# Fitting a Nanobody to a DUF86 Domain-Containing Protein

A surface that mixes exposed isoleucines with charged side chains poses a chemical problem: a binder must cover the nonpolar groups without stranding charges away from water. Here that mostly helical surface belongs to a DUF86 domain-containing protein from unclassified Zunongwangia, and the binder is a 112-residue nanobody.

Target sequence: MKNSLGYIQDMLEHISYIKDFLFDVSEEELSKNKEKEFAIIRSFEVIGEAGKKVDKHLKLKYPGIPWRKMAGFRDILIHDYDRVITEILWITATKELPPLKAQLLQIIEDES

Starting nanobody: EVQLVESGGGLVQAGGSLRLSCVASGIIDDSDYLAWYRQPPGNERDWVATIFYDVIRYADSVKGRFTVSRDNAKNTLYLQMNSLEPEDTATYYCWDKYESIWGQGTLVTVSS

A model of the two together, with the target as the first chain:
Amino acid sequence: MKNSLGYIQDMLEHISYIKDFLFDVSEEELSKNKEKEFAIIRSFEVIGEAGKKVDKHLKLKYPGIPWRKMAGFRDILIHDYDRVITEILWITATKELPPLKAQLLQIIEDES
Amino acid sequence: EVQLVESGGGLVQAGGSLRLSCVASGIIDDSDYLAWYRQPPGNERDWVATIFYDVIRYADSVKGRFTVSRDNAKNTLYLQMNSLEPEDTATYYCWDKYESIWGQGTLVTVSS
Repeated sequence: MKNSLGYIQDMLEHISYIKDFLFDVSEEELSKNKEKEFAIIRSFEVIGEAGKKVDKHLKLKYPGIPWRKMAGFRDILIHDYDRVITEILWITATKELPPLKAQLLQIIEDES
Repeated sequence: EVQLVESGGGLVQAGGSLRLSCVASGIIDDSDYLAWYRQPPGNERDWVATIFYDVIRYADSVKGRFTVSRDNAKNTLYLQMNSLEPEDTATYYCWDKYESIWGQGTLVTVSS
């Protein structure tokens, strides 16, 4: 049975995967690589699913983390895939994940 | 809980213009995944436009006539509708894709 810190570690692992998938990759290059796109989508789904499983009390302690937005993005990927485009994946990965990573690392430091 | 309230609908002659507003009860910013939908009388809701950061997309039927914009200081999403046609007659809804929340709608009637 995994606890909330275990779920946060899963989120961090998949953020790292997305960073690796995008290493030295332009947005234009990503748009031409469906395998990378699908891999990134899968990692976002794991990030959102793991985030949903984090305890409510811990989420309330860290309200600056966009818990609901990450879960919402996962739901969009599952239920509305045909409207998700490379630009949206790119912006989410490049604008949202770096501050999220820093905040999740702080949780691990604070709570362990 | 976030609430969305649309306004600015009304009766307008074909060729005319209207600007719709969607005011959010909570803070919105560039990271919010917001959309406009419309429901013509007796039909299902149809997607109109989406805004997320600088990525703006439009349905083919409204491209060049409708413009989405956002004023984060006022927590307001706008839809500028120009060159209106009778087939644009519908109830227009604001949608927050991450929260899965609809507004109440504002009716636009375009007379010939």

Every structure and binding outcome here comes from computation rather than experiment. Each variant is built from and compared with the parent, the best design so far. Numbering is sequential along each chain, not by an antibody scheme, and residues belong to the nanobody unless marked as the target's.

## Variant 1

Q: Do asparagine in place of Asp32, aspartate in place of Phe52 and arginine in place of Lys97 together hurt binding?

A: Yes, predicted binding weakens, and the parent stays. In the parent, Asp32 and Lys97 form salt bridges with target Lys69 and Asp80 respectively, while Phe52 covers target Ile88 and Ile91. The variant cannot be placed reliably, and no single change can be blamed.

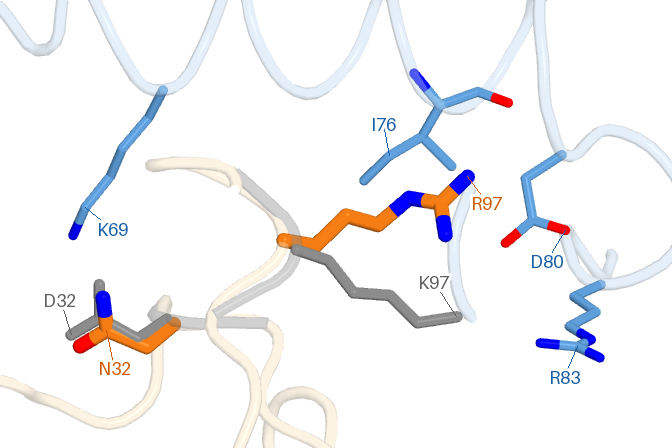
Arginine in place of Lys97 and asparagine in place of Asp32, overlaid on the parent's pose near target Lys69 and Asp80 (old side chains gray, new orange, target blue). These views use one predicted model apiece and draw its polar contacts as dashes; some don't hold up in repeat predictions, and the text doesn't count them.

## Variant 2

Q: Is phenylalanine in place of Tyr33 likely to gain or lose affinity?

A: Likely neither, so the parent stays. Either ring at this CDR1 position rests against target Ile76 and Ile88, suggesting that the hydroxyl is dispensable.

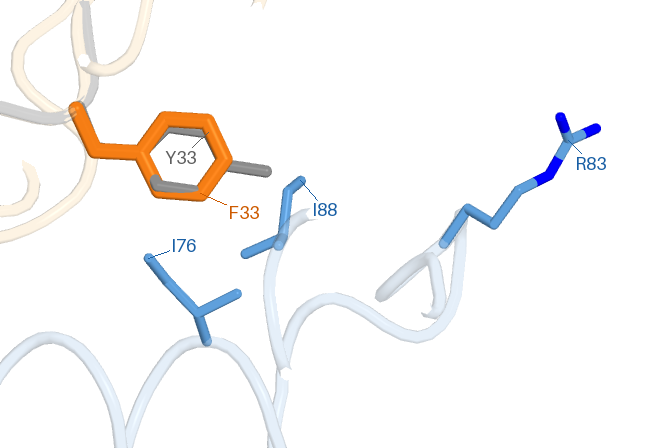
Phenylalanine in place of Tyr33, beside target Ile76 and Ile88.

## Variant 3

Q: What is the expected outcome of leucine in place of Tyr53?

A: Binding is likely impaired, and Tyr53 stays. This CDR2 tyrosine lies against target Ile91, Lys95 and Glu96, hydrogen-bonding to the glutamate. Leucine offers neither ring nor hydroxyl, a plausible cause, although its own placement is uncertain.

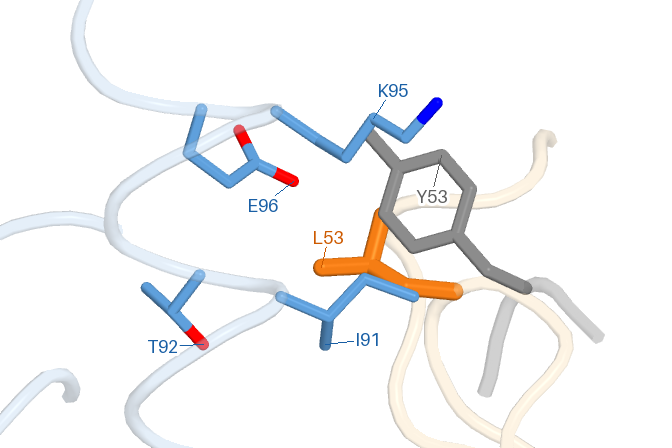
Leucine in place of Tyr53, with target Ile91, Lys95 and Glu96.

## Variant 4

Q: Does tyrosine in place of Phe52 hurt binding?

A: No, it is predicted to help, and this variant becomes the parent. The CDR2 ring still covers target Ile88 and Ile91, now reaches target Ile76, and adds hydrogen bonds to target Thr92 and Glu96. Tyrosine seems to suit a nonpolar patch with polar partners at its edge.

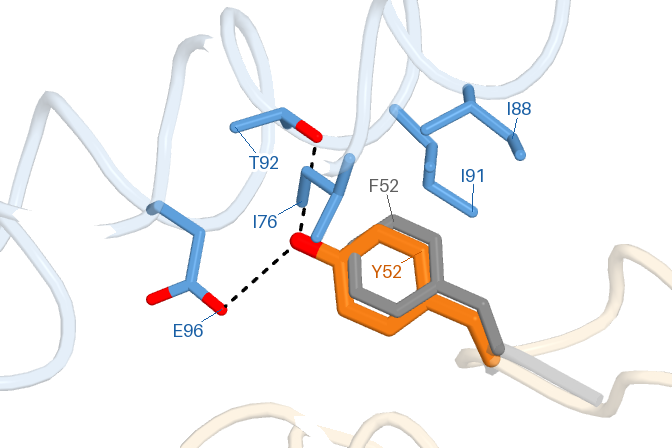
Tyrosine in place of Phe52, among target Ile88, Ile91, Thr92 and Glu96.

## Variant 5

Q: Is glutamine in place of Tyr53 likely to gain or lose affinity?

A: It is predicted to lose affinity, so Tyr53 stays. Glutamine keeps the contact with target Ile91 and the hydrogen bond to target Glu96, but no longer lies against target Lys95. Although Asp54 gains a salt bridge to that lysine, it apparently cannot replace the ring's broad packing.

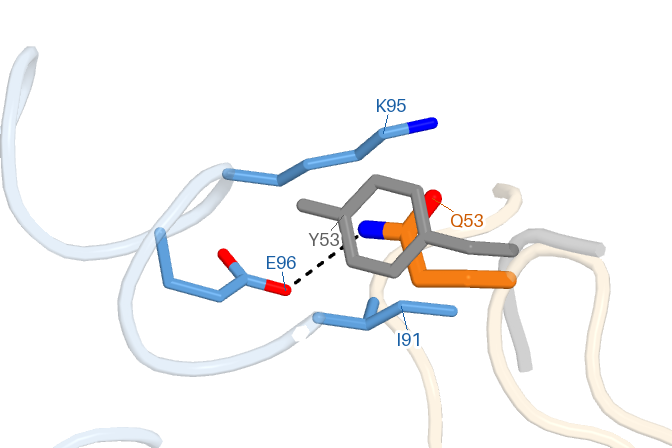
Glutamine in place of Tyr53, with target Ile91, Lys95 and Glu96.

## Variant 6

Q: How is leucine in place of Tyr98 expected to compare with the parent?

A: Binding is likely improved, and Leu98 is carried forward. In the parent, this CDR3 tyrosine touches target Lys69 and Gly72. Leucine also reaches target Phe73 and Ile76, so the smaller side chain may settle better into this nonpolar spot.

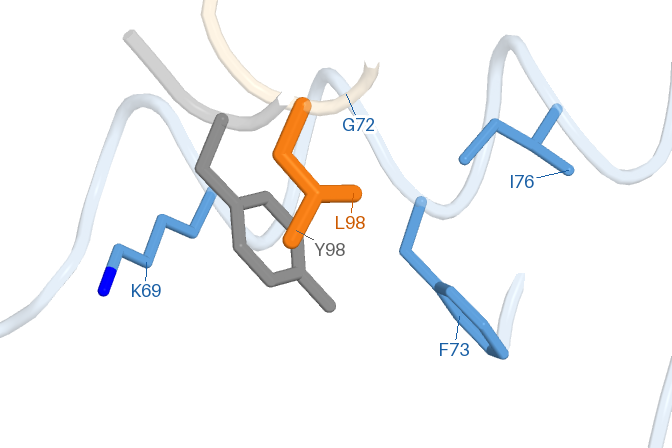
Leucine in place of Tyr98, beside target Lys69, Gly72, Phe73 and Ile76.

## Variant 7

Q: Do phenylalanine in place of Tyr33, leucine in place of Lys97 and methionine in place of Glu99 hurt binding?

A: No, together they help predicted binding, and all are kept. In CDR3, Leu97 gives up the salt bridge to target Asp80 and lies against target Ile76 and Arg83. Met99 loses the salt bridge to target Arg68 but retains packing and a backbone hydrogen bond there. Phe33 keeps target Ile88 but leaves target Ile76. Nonpolar contact may outweigh these exposed ion pairs, though no single change is isolated.

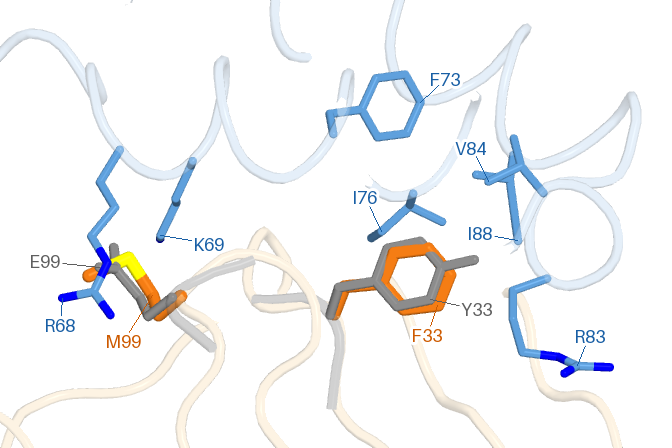
Phenylalanine in place of Tyr33 and methionine in place of Glu99, with target Arg68, Ile76 and Ile88.

## Variant 8

Q: Is glutamate in place of Asp54 predicted to gain or lose affinity?

A: Predicted affinity holds, and Asp54 stays. The longer CDR2 side chain escapes the nearby negative charge of target Glu87 and touches target Ile91, without evident benefit.

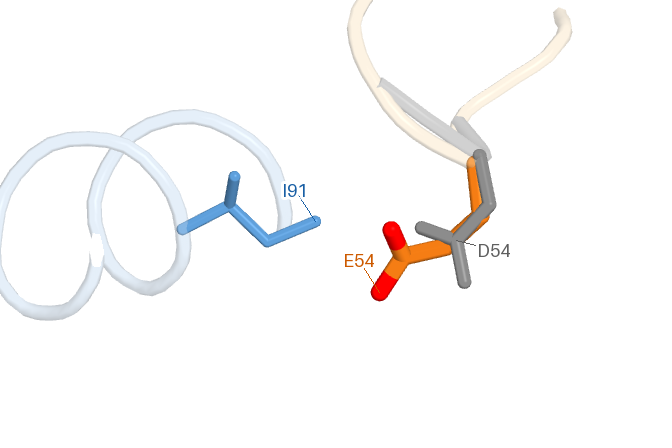
Glutamate in place of Asp54, beside target Ile91.

## Variant 9

Q: What is expected from threonine in place of both Phe33 and Val55, with alanine in place of Leu97?

A: Predicted binding is greatly impaired, and the parent stays. The original side chains collectively cover target Ile76, Arg83, Glu87 and Ile88. Smaller or more polar replacements probably thin that cover, but no dependable model of the complex emerges.

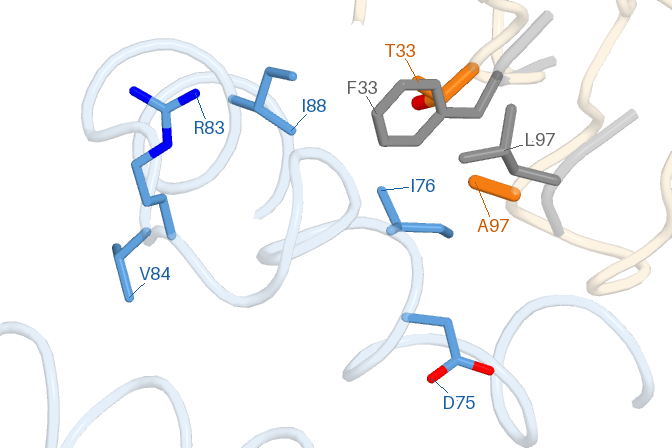
Alanine in place of Leu97 and threonine in place of Phe33, with target Ile76, Arg83 and Ile88.

## Variant 10

Q: Does isoleucine in place of Ser31 hurt binding?

A: Yes, predicted binding falls sharply, so Ser31 stays. This CDR1 serine hydrogen-bonds to target Lys69. Isoleucine lacks the hydroxyl and may crowd the site, though the variant's bound arrangement is unresolved.

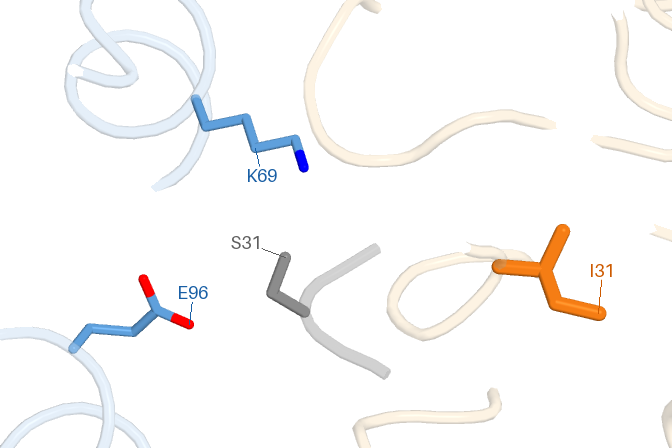
Isoleucine in place of Ser31, overlaid on the parent's pose near target Lys69 and Glu96.

## Variant 11

Q: Are isoleucine in place of Asp29, tryptophan in place of Phe33 and arginine in place of Tyr53 likely to gain or lose affinity?

A: A large loss is predicted, and none is kept. Asp29 grazes target Lys69, whereas Ile29 finds no stable partner. Trp33 spreads onto target Phe73, Ile76 and Arg83, and Arg53 pairs with target Glu96 but leaves target Lys95. Meanwhile Ser31, Trp47 and Tyr52 lose contacts, suggesting that the new side chains disturb the surrounding fit.

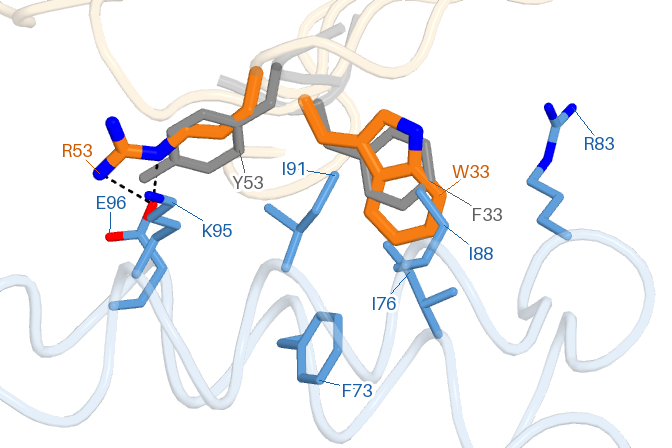
Tryptophan in place of Phe33 and arginine in place of Tyr53, with target Phe73, Ile88 and Glu96.

## Variant 12

Q: What is the expected outcome of isoleucine in place of Leu98?

A: Binding is likely impaired, and Leu98 stays. Isoleucine retains target Lys69 and Ile76 but trades target Phe73 for target Gly72. Branching nearer the backbone may keep it from reaching the aromatic ring.

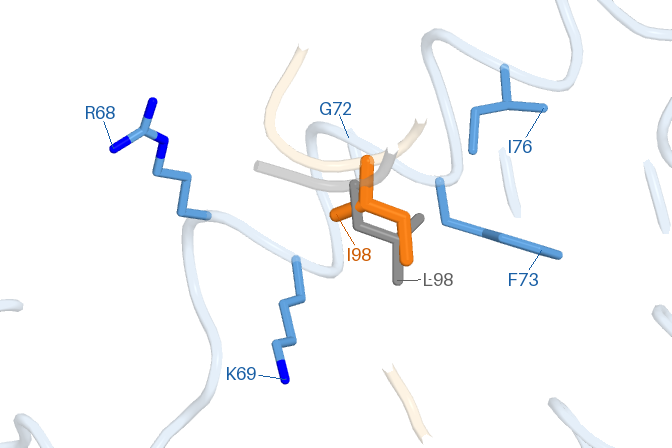
Isoleucine in place of Leu98, with target Gly72, Phe73 and Ile76.

## Variant 13

Q: Does restoring glutamate in place of Met99 hurt binding?

A: No, predicted binding is essentially unchanged, and Met99 stays. A salt bridge replaces packing against target Arg68, while the backbone hydrogen bond persists. With variant 2, this points indirectly to Leu97 as the source of variant 7's gain, though that change is not tested alone.

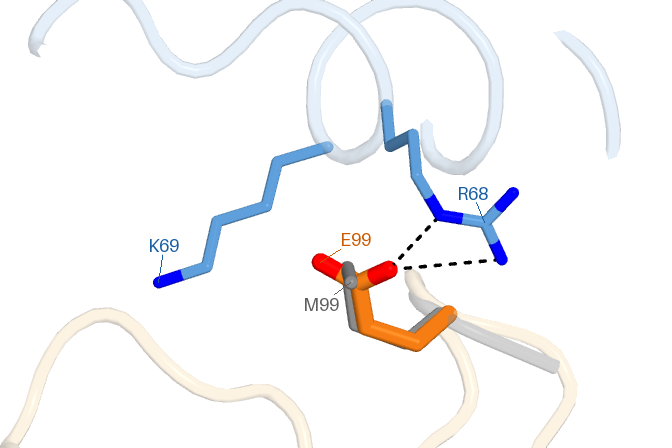
Glutamate in place of Met99, beside target Arg68 and Lys69.

## Variant 14

Q: Is asparagine in place of Ser100 likely to gain or lose affinity?

A: A gain is predicted, and this variant becomes the parent. Both CDR3 side chains only brush target Arg68, and Leu98 loses its contact with target Ile76. The contacts do not explain the improvement.

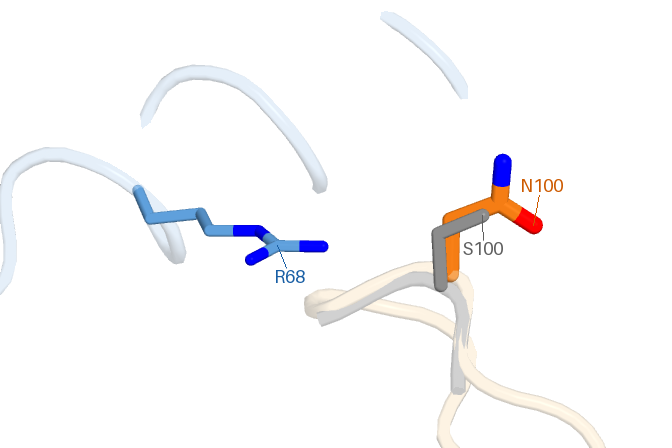
Asparagine in place of Ser100, near target Arg68.

## Variant 15

Q: How is arginine in place of Asp54 expected to compare with the parent?

A: Binding is likely comparable, so Asp54 stays. Arginine replaces a like-charge encounter with salt bridges to target Glu27 and Glu87, and touches target Ile91. The cost of shedding water may cancel that attraction.

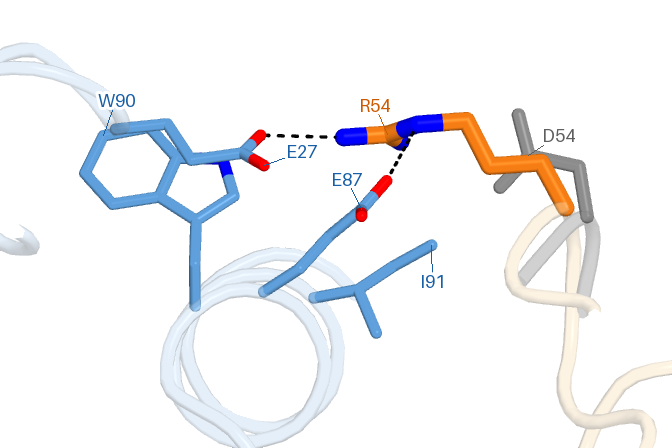
Arginine in place of Asp54, with target Glu27, Glu87 and Ile91.

## Variant 16

Q: Do glutamate in place of Ser31, tryptophan in place of Arg57 and aspartate in place of Leu98 hurt binding?

A: Yes, modelled binding suffers badly, and the parent stays. The nanobody shifts, and Glu31 sits near the like-charged target Glu96. In CDR2, Trp57 gives up hydrogen bonds to the backbone of target Asp82 and Arg83 for packing nearby. Asp98 loses target Phe73, and Asp32 loses its salt bridge. Any of these could contribute.

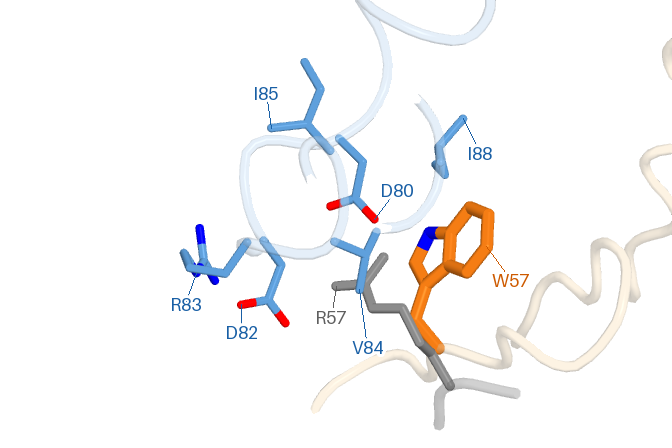
Tryptophan in place of Arg57, with target Asp80, Asp82, Arg83 and Val84.

## Variant 17

Q: Is valine in place of Leu98 expected to gain or lose affinity?

A: Predicted affinity falls greatly, so Leu98 stays. Valine touches target Lys69 and Gly72 but misses target Phe73. It branches early like isoleucine and is smaller, which may explain the steeper loss.

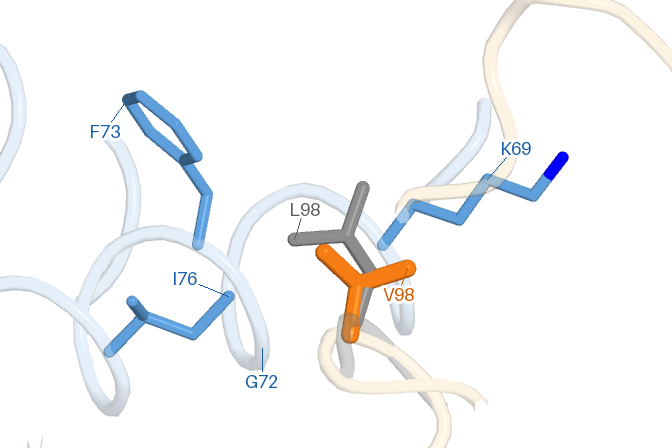
Valine in place of Leu98, with target Lys69, Gly72 and Phe73.

## Variant 18

Q: What is expected from phenylalanine in place of Tyr53?

A: Binding is likely impaired, and Tyr53 stays. The ring still meets target Ile91 and Lys95 but cannot hydrogen-bond to target Glu96. Alongside the leucine and glutamine results, this suggests that both ring and hydroxyl matter.

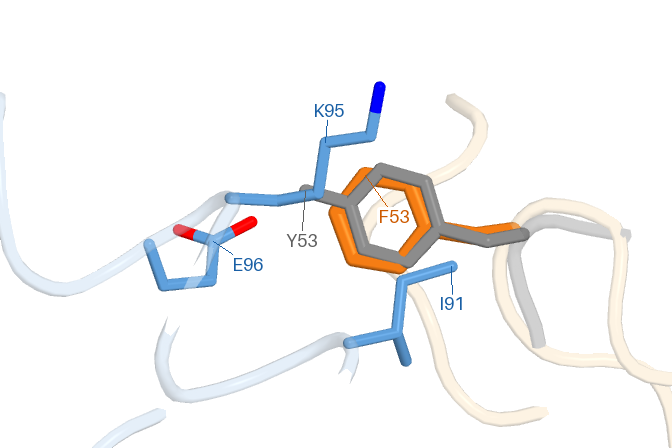
Phenylalanine in place of Tyr53, beside target Ile91, Lys95 and Glu96.

## Variant 19

Q: Do glutamate in place of Thr50, isoleucine in place of Val55 and aspartate in place of Ile101 hurt binding?

A: Yes, predicted binding drops steeply, and none is kept. Ile55 adds contact with target Ile91, while positions 50 and 101 have little contact before or after. Glu1 and Asp32 lose their salt bridges to target Arg68 and Lys69, so the added acids may unsettle the interface indirectly.

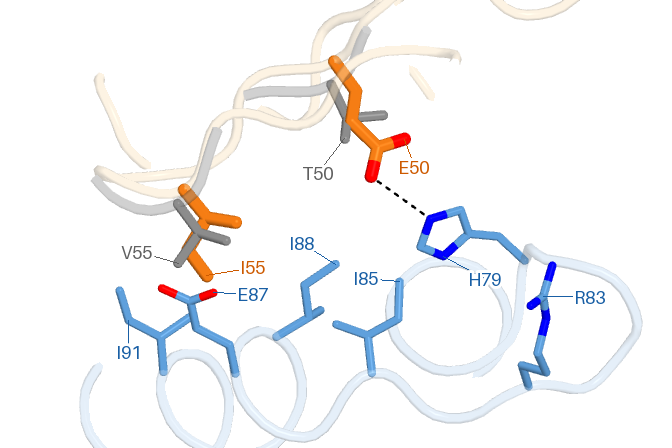
Isoleucine in place of Val55 and glutamate in place of Thr50, with target Arg83, Ile88 and Ile91.

## What this target wants

Variant 14 is the best overall, with a confidently modelled interface and far better predicted binding than the start. It carries the changes to Phe33, Tyr52, Leu97, Leu98, Met99 and Asn100.

Final nanobody: EVQLVESGGGLVQAGGSLRLSCVASGIIDDSDFLAWYRQPPGNERDWVATIYYDVIRYADSVKGRFTVSRDNAKNTLYLQMNSLEPEDTATYYCWDLLMNIWGQGTLVTVSS

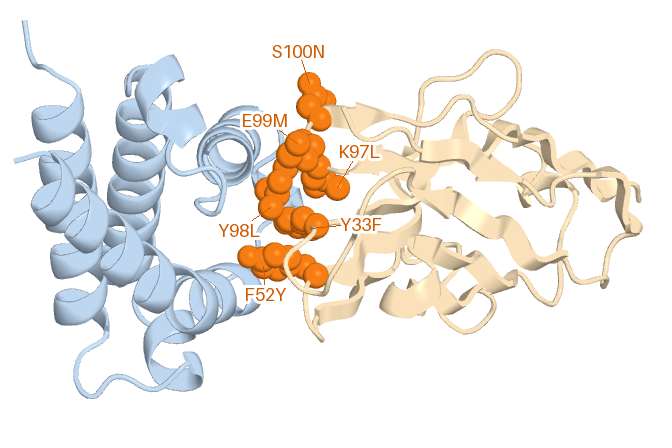
The final complex, with the target pale blue, the nanobody pale orange and side chains that differ from the start as orange spheres.

The predictions favor aromatic rings over target Ile88 and Ile91: tyrosines at 52 and 53, whose hydroxyls reach target Thr92 and Glu96, and phenylalanine or tyrosine at 33. In CDR3 they favor leucine at 98 against target Phe73, probably leucine at 97 against target Ile76 and Arg83, and, for unclear reasons, asparagine at 100. Ser31 and Asp32 supply polar partners for target Lys69, while Arg57 holds the target backbone.

Positions 54 and 99 tolerate changes of charge, and extra salt bridges there bring no predicted gain. The predictions disfavor isoleucine at 31, early-branching side chains at 98, and loss of either ring or hydroxyl at 53. Combined changes also warn against shrinking the nonpolar contacts or putting acids among them.